Mutating a minibinder against a PadR-domain protein

The target is a transcription regulator PadR N-terminal domain-containing protein from Ignavibacteria. The site is a largely helical surface, with nonpolar and small polar side chains in the middle and mostly basic ones around the rim.

Target sequence, possibly one domain of the protein: MKYLSRPEEFVLLIIYQIEGEAYGNNIRKQLTEMTGKYWSIGSVYVQLDRLENKGYVKSYTGKATAERGGRAKRCYEITKEGFERLVEIQKTNKMFWNNIPDLSFEKKK

Starting minibinder, 66 residues: MSEVDRLVEEAIRKVKELKGKSREERRRILYELNRKLDKLEDPMEVPIKLKELGYDDVVMAFKEVQ

Computed backbone of the complex, before any changes:
């Protein structure tokens, strides 16, 4: 059984949900918005490289458009294997969380 | 020389200079580099070129600011 690190899982989920082409800068923007934390471009690249080495994403040269500055960008898409890994992760997370009551800061110290 | 090429060269040099520096100084230097990358139209060009040139350790150093 292979585990994804938390950053790898986040990046893979973002690639799955992005409308249009997923590339480094829009992946990083989504990460920052959803986590509320800074994500360096180098850190995002490392996650993408690891996911690609595991066969969960593949990269391609995206279409150059004026909206992206007129230059082709390296884009990423989830593979069948990557999607299946997300399904397994989601199932595992549900198994762990099903027995946890709703947690609240207001109930504890 | 393109801005991407210049930043690739700067990254190689700056990461080499990190040896012997405190954790906080290393993070400051790497944070400043990441800020310069953020101004590019496609910041991913820099780590991609670094890997193509065989500078995987330079790419990995950028994780220190995470």
């Amino acid at each position: 059984m292979k585990y994804l690190s938390r950053p790898e899982e986040f990046v893979l989920l973002i690639i799955y949900q992005i409308e249009g082409e997923a590339y480094g800068n829009n992946i990083r923007k989504q990460l920052t918005e959803m986590t509320g934390k800074y994500w360096s471009i180098g850190s995002v690249y490392v996650q993408l490289d690891r996911l690609e080495n595991k066969g969960y994403v593949k990269s391609y040269t995206g279409k150059a458009t004026a909206e992206r500055g007129g230059r082709a960008k390296r884009c990423y898409e989830i593979t069948k294997e990557g999607f299946e890994r997300l399904v397994e992760i989601q199932k595992t997370n549900k198994m762990f969380w099903n027995n946890i009551p709703d947690l609240s800061f207001e109930k504890k110290k | 020389m393109s801005e991407v090429d210049r930043l690739v060269e700067e990254a190689i040099r700056k990461v080499k200079e990190l040896k012997g520096k405190s954790r906080e100084e290393r993070r400051r230097i790497l944070y400043e580099l990441n800020r310069k990358l953020d101004k590019l139209e496609d910041p991913m060009e820099v780590p991609i070129k670094l890997k193509e040139l065989g500078y995987d350790d330079v790419v990995m150093a950028f994780k220190e600011v995470q």

The binder's second, third and fourth helices meet the target's Tyr38, Ser40, Ile41, Tyr45 and Val46. All structures and outcomes here come from computational prediction, and none is measured. Each mutant alters the template, meaning the best binder so far, and is compared with it.

The first mutant, F62R, is predicted to weaken binding. The binder's Phe62 rests on target Gly42 and hydrogen-bonds through its backbone to Ser40, whereas the mutant cannot be placed reliably. A flat ring probably suits the exposed backbone at a glycine better than a charged chain does.

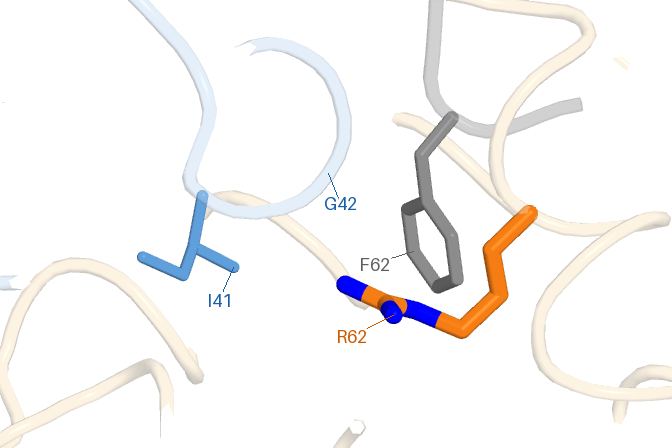
F62R near target Ile41 and Gly42, with the old side chain gray, the new one orange and target residues blue. Each close-up shows one of several predicted models, with close polar atoms joined by dashes; the description keeps to bonds found in a majority of the models.

E41K leaves predicted binding essentially unchanged. The binder's Glu41 touches target Gly69 and makes a backbone hydrogen bond to Lys73; lysine leans on target Arg68 instead. This loop contact seems adaptable, and the template stays as it is.

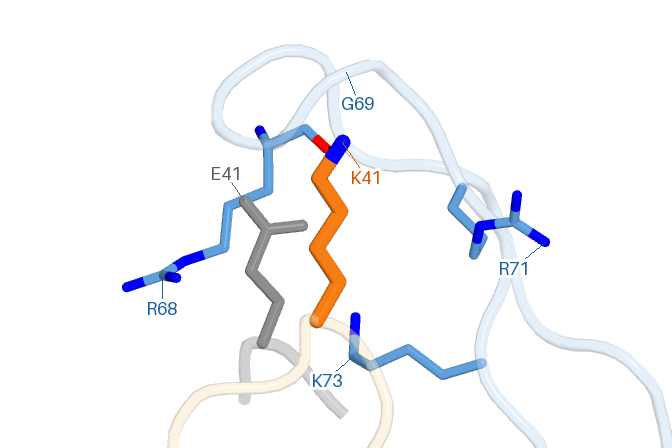
E41K with target Arg68, Gly69, Arg71 and Lys73.

K63R is about neutral in the calculation. Arginine, like lysine, lies against target Val46 and holds a positive charge near target Arg50, so any repulsion remains.

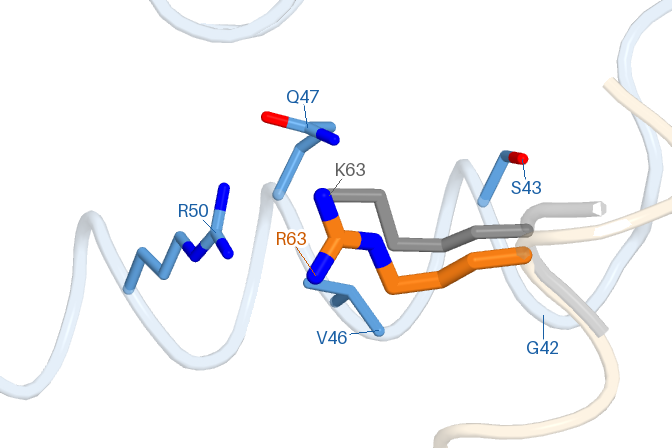
K63R with target Ser43, Val46 and Arg50.

With D42Y, predicted binding is also unchanged. Tyrosine takes over the aspartate's contact with target Lys73. Some contacts elsewhere lapse, including the hydrogen bond from binder Asn34 to target Ile41, without evident net cost.

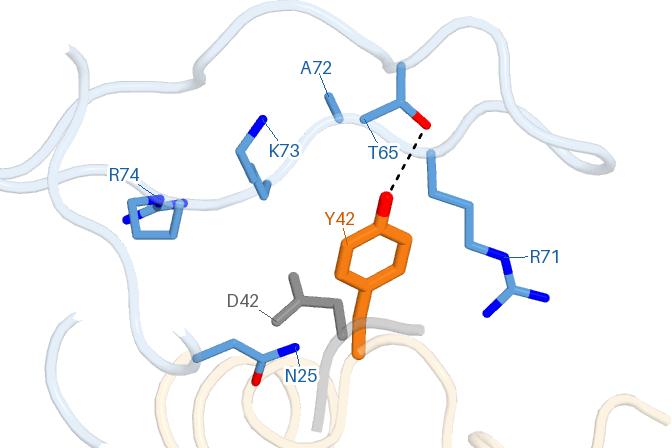
D42Y with target Asn25, Lys73 and Arg74.

The combination of D42Y, I48Q, M60D and Q66W is disfavored by the calculation, and no dependable bound structure emerges. In the template, Ile48 covers target Tyr45 and Arg74, Met60 covers target Val46, and Gln66 hydrogen-bonds to target Tyr38, Ser40 and Ser43. Polar groups on the nonpolar patch or a bulky terminal tryptophan could be responsible, but their effects are not separated.

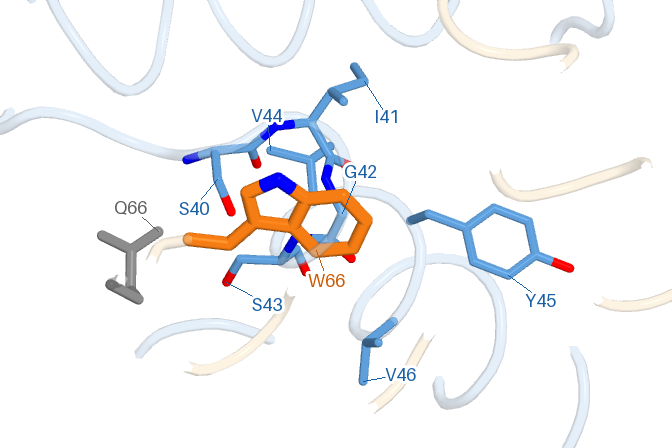
Q66W laid onto the template's pose, with target Ser40 through Val46.

N34D is predicted to strengthen binding greatly. In the binder's second helix, Asn34 sits against target Ser40 and hydrogen-bonds to the Ile41 backbone. Aspartate keeps these contacts, adds a hydrogen bond to target Tyr38 and touches Ile41 more closely, although binder Gln66 gives up its bonds to the target backbone. A carboxylate is a strong hydrogen-bond acceptor and plausibly suits the free backbone NH groups at the start of the target helix. This mutant becomes the template.

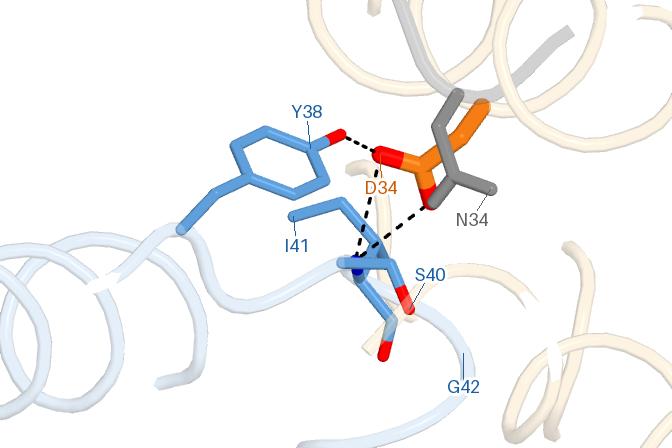
N34D with target Tyr38, Ser40 and Ile41.

D34L sharply reduces predicted binding, leaving the binder's placement uncertain. Leucine is branched like aspartate, but its side chain cannot hydrogen-bond to target Tyr38 or Ile41, which suggests that this spot needs polar atoms.

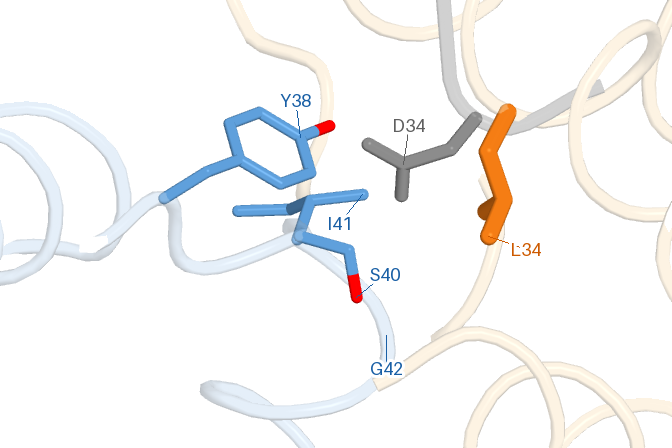
D34L with target Tyr38, Ser40 and Ile41.

Together, D34L, P43H, V59W and V65Q are predicted to destabilize the complex severely. The template's Pro43 touches target Asn25 and Ile41, its Val59 touches Tyr45, and its Val65 touches Tyr38 and Ser40. The mutant has no trustworthy arrangement to compare. Since D34L alone does similar damage, little can be learned about the other mutations.

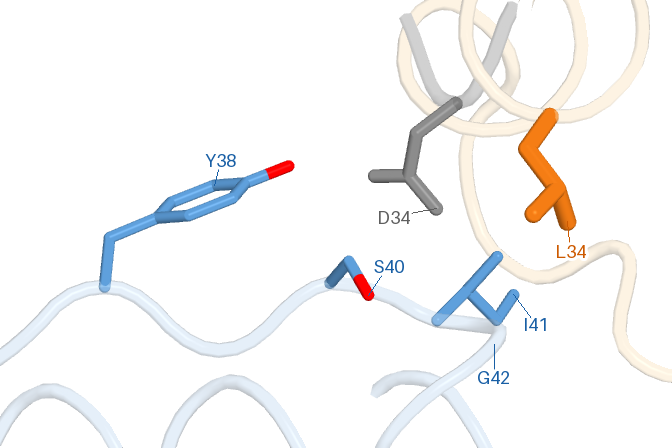
D34L in the combined mutant, with target Tyr38, Ser40 and Ile41.

E45Q makes little difference to predicted binding. The binder's Glu45 only grazes target Arg71 in this template, and glutamine finds no lasting partner, so the charge appears dispensable.

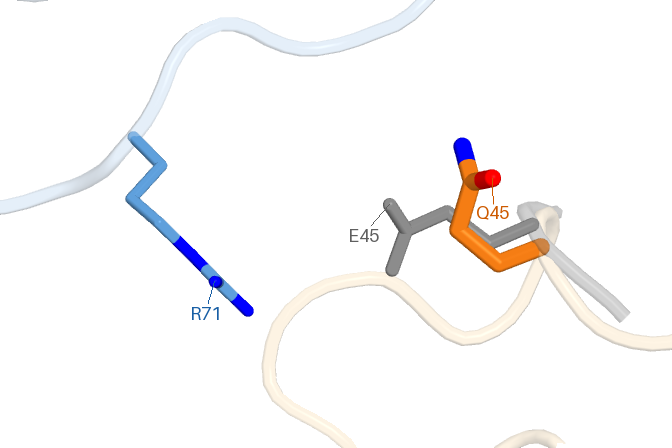
E45Q with target Arg71.

K51R is predicted to weaken binding. Lys51, in the binder's third helix, lies along target Tyr45 and forms a salt bridge with Asp49. Arginine keeps the bridge but leaves the ring, suggesting that lysine's hydrocarbon stem contributes alongside its charge.

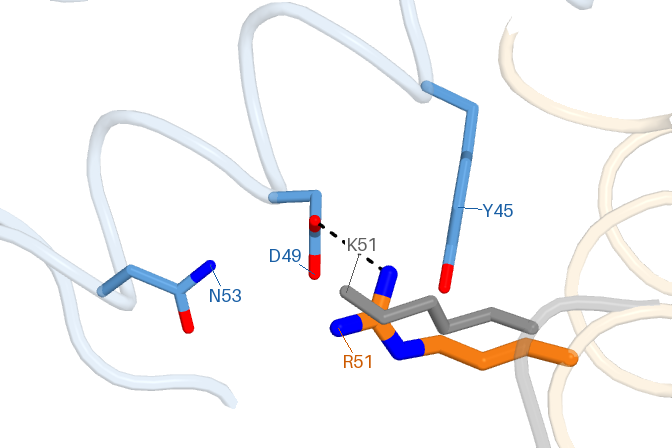
K51R with target Tyr45, Asp49 and Asn53.

The calculation disfavors P47A. Alanine still touches target Tyr45, as proline does, while binder Glu41 loses its backbone hydrogen bond to target Lys73 and binder Gln66 regains one to Tyr38. The smaller side chain may cover the ring less fully, though the contacts do not settle the cause.

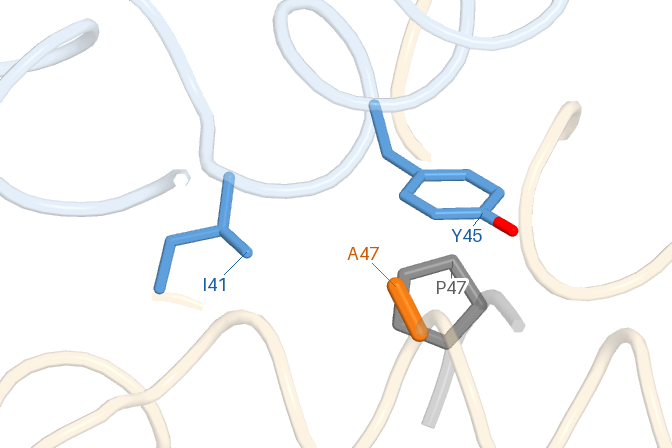
P47A with target Ile41 and Tyr45.

With D5E, R23K, D34L and K39E, predicted binding is greatly reduced, and the binder has no well-defined position. The template's Asp5, Arg23 and Lys39 make no persistent contact with the target, so losing the Asp34 hydrogen bonds is the likeliest explanation, consistent with D34L alone.

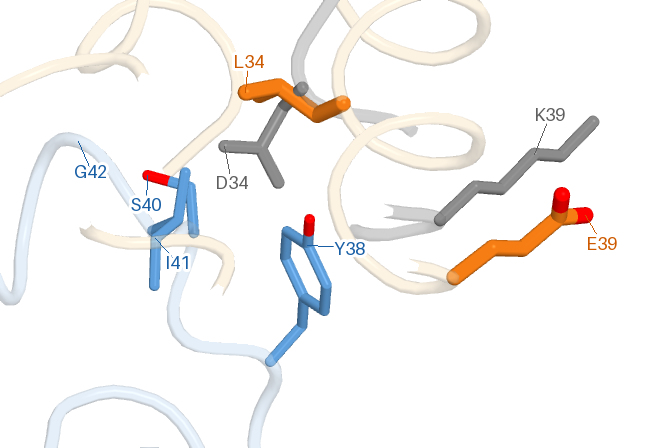
D34L and K39E with target Tyr38, Ser40 and Ile41.

K63L is predicted to stabilize the complex. In the binder's fourth helix, leucine keeps the contact with target Val46, adds Ser43 and removes the positive charge beside Arg50, although binder Gln66 loses its hydrogen bond to Ser43. Because arginine here changes little, relief of repulsion and better nonpolar packing are both plausible reasons. The template now carries N34D and K63L.

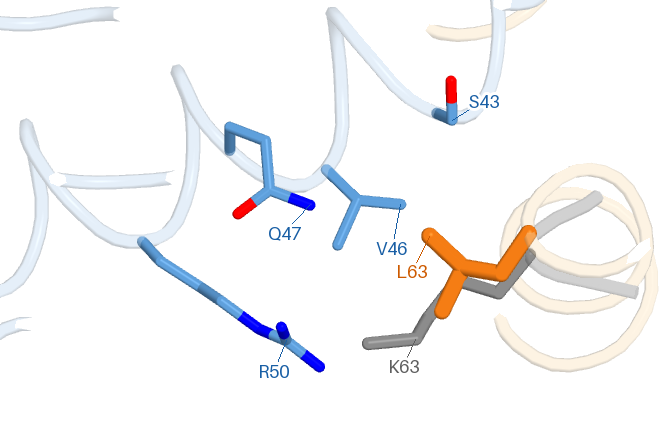
K63L with target Ser43, Val46 and Arg50.

The set D38S, E41D, P47F and V59I improves predicted binding. Binder Ser38 trades a salt bridge with target Arg28 for a hydrogen bond, and its backbone bonds to Asn25. Binder Asp41 loses the backbone bond to target Lys73 and only skims that loop, while neighboring Asp42 gains a bond to the target's Arg74 backbone.

Binder Phe47 spans target Ile41 and Tyr45, as proline does, and also reaches Gly42. Binder Ile59 stays on Tyr45, while Ile48 and Lys51 come off it. A benefit from the larger residue at 47 would fit the alanine result, but no single mutation can be credited. All four enter the template.

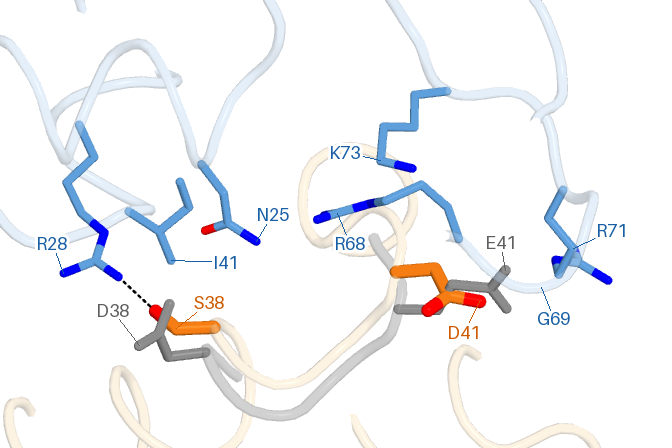
E41D and D38S with target Asn25, Arg28, Arg68, Arg71 and Lys73.

On this template, D34L is predicted to weaken binding. The loss is less severe than before, and a bound structure can be inspected. Leucine still touches target Ser40, but the hydrogen bonds to Tyr38 and Ile41 are gone, supporting the view that aspartate's value lies in its polar end. Binder Ser38 and Pro43 also lose contacts with target Asn25.

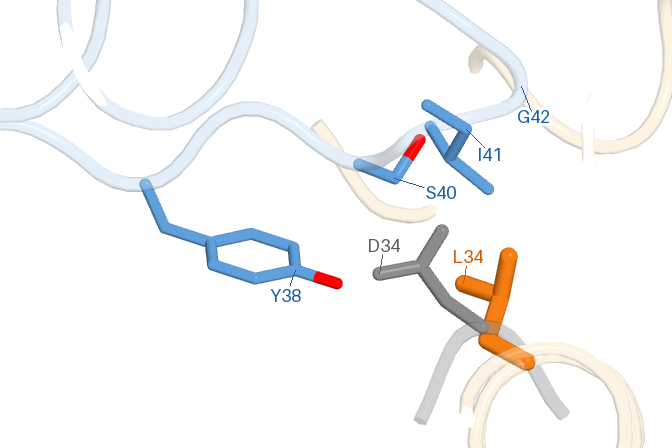
D34L beside target Tyr38, Ser40, Ile41 and Gly42.

Y31F leaves predicted binding about the same. Either ring rests against target Tyr38, so the hydroxyl of binder Tyr31 appears unnecessary.

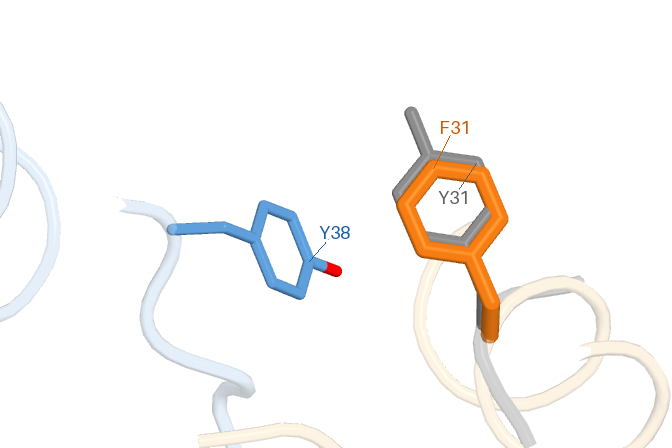
Y31F with target Tyr38.

E45I is neither favored nor disfavored by the calculation. Glutamate and isoleucine both lack a stable target contact here, in keeping with the tolerance for glutamine.

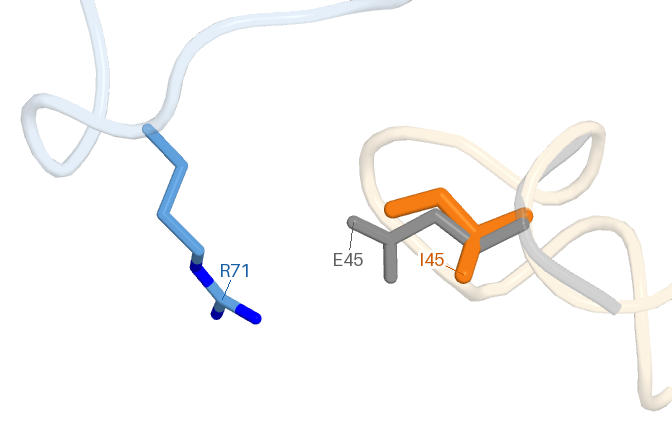
E45I with target Arg71.

Combining Y31M, D42R, P43F and I48V is predicted to weaken binding greatly. Binder Met31 and Val48 retain the contacts with target Tyr38 and Arg74, respectively. Binder Arg42 moves from target Lys73 to Arg71 and loses the bond to the Arg74 backbone, while Phe43 adds target Gly24 to proline's contacts with Asn25 and Ile41. A positive charge against a basic loop, or crowding by the new ring, could explain the loss, but neither is tested alone.

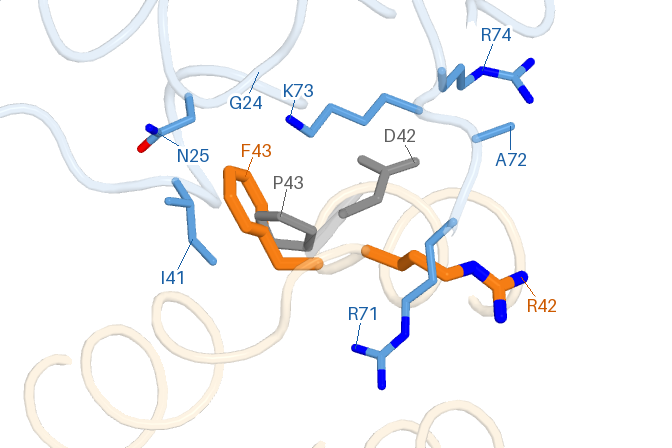
P43F and D42R with target Gly24, Asn25, Ile41, Arg71 and Lys73.

Y55R has no appreciable effect on predicted binding. Neither side chain at this binder loop position engages the target consistently, and the template is kept.

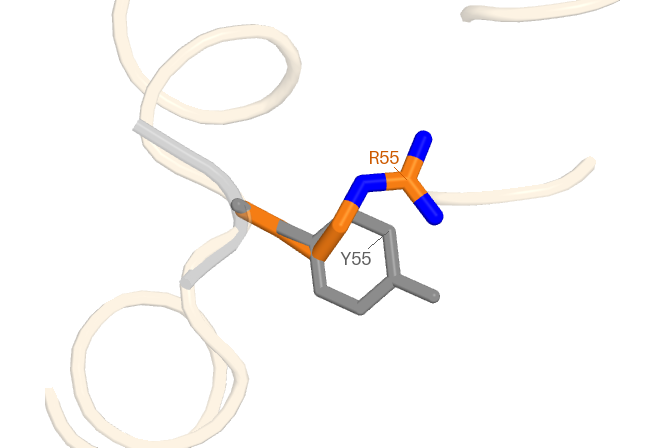
Y55R, with no target residue near enough to draw.

The best design carries N34D, D38S, E41D, P47F, V59I and K63L. Its interface is modelled with confidence, and its predicted binding is greatly improved over the start.

Final sequence: MSEVDRLVEEAIRKVKELKGKSREERRRILYELDRKLSKLDDPMEVFIKLKELGYDDVIMAFLEVQ

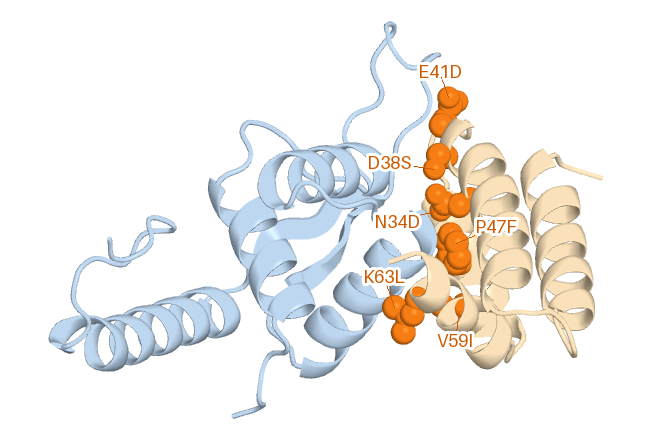
The final complex, with the target pale blue, the binder pale orange and side chains that differ from the start as orange spheres.

Against this target, the predictions most clearly favor aspartate at binder position 34, hydrogen-bonded to target Tyr38 and the Ile41 backbone. They also favor nonpolar cover over the middle of the site: binder Pro43, Met44, Phe47 and Ile59 around target Ile41 and Tyr45, binder Phe62 on target Gly42, and binder Met60 and Leu63 on target Val46. Of these, positions 47, 62 and 63 have evidence from single mutations, although Phe47 itself arrives only in a group.

At the rim, the favored design pairs binder Lys51 with target Asp49, and binder Ser38 and Asp42 with target Arg28 and the Arg74 backbone. Binder position 31 accepts either tyrosine or phenylalanine, and positions 41, 45 and 55 tolerate the changes tried. The predictions argue against leucine at 34, alanine at 47, arginine at 51 or 62, and a positive charge at 63, where the binder faces target Arg50.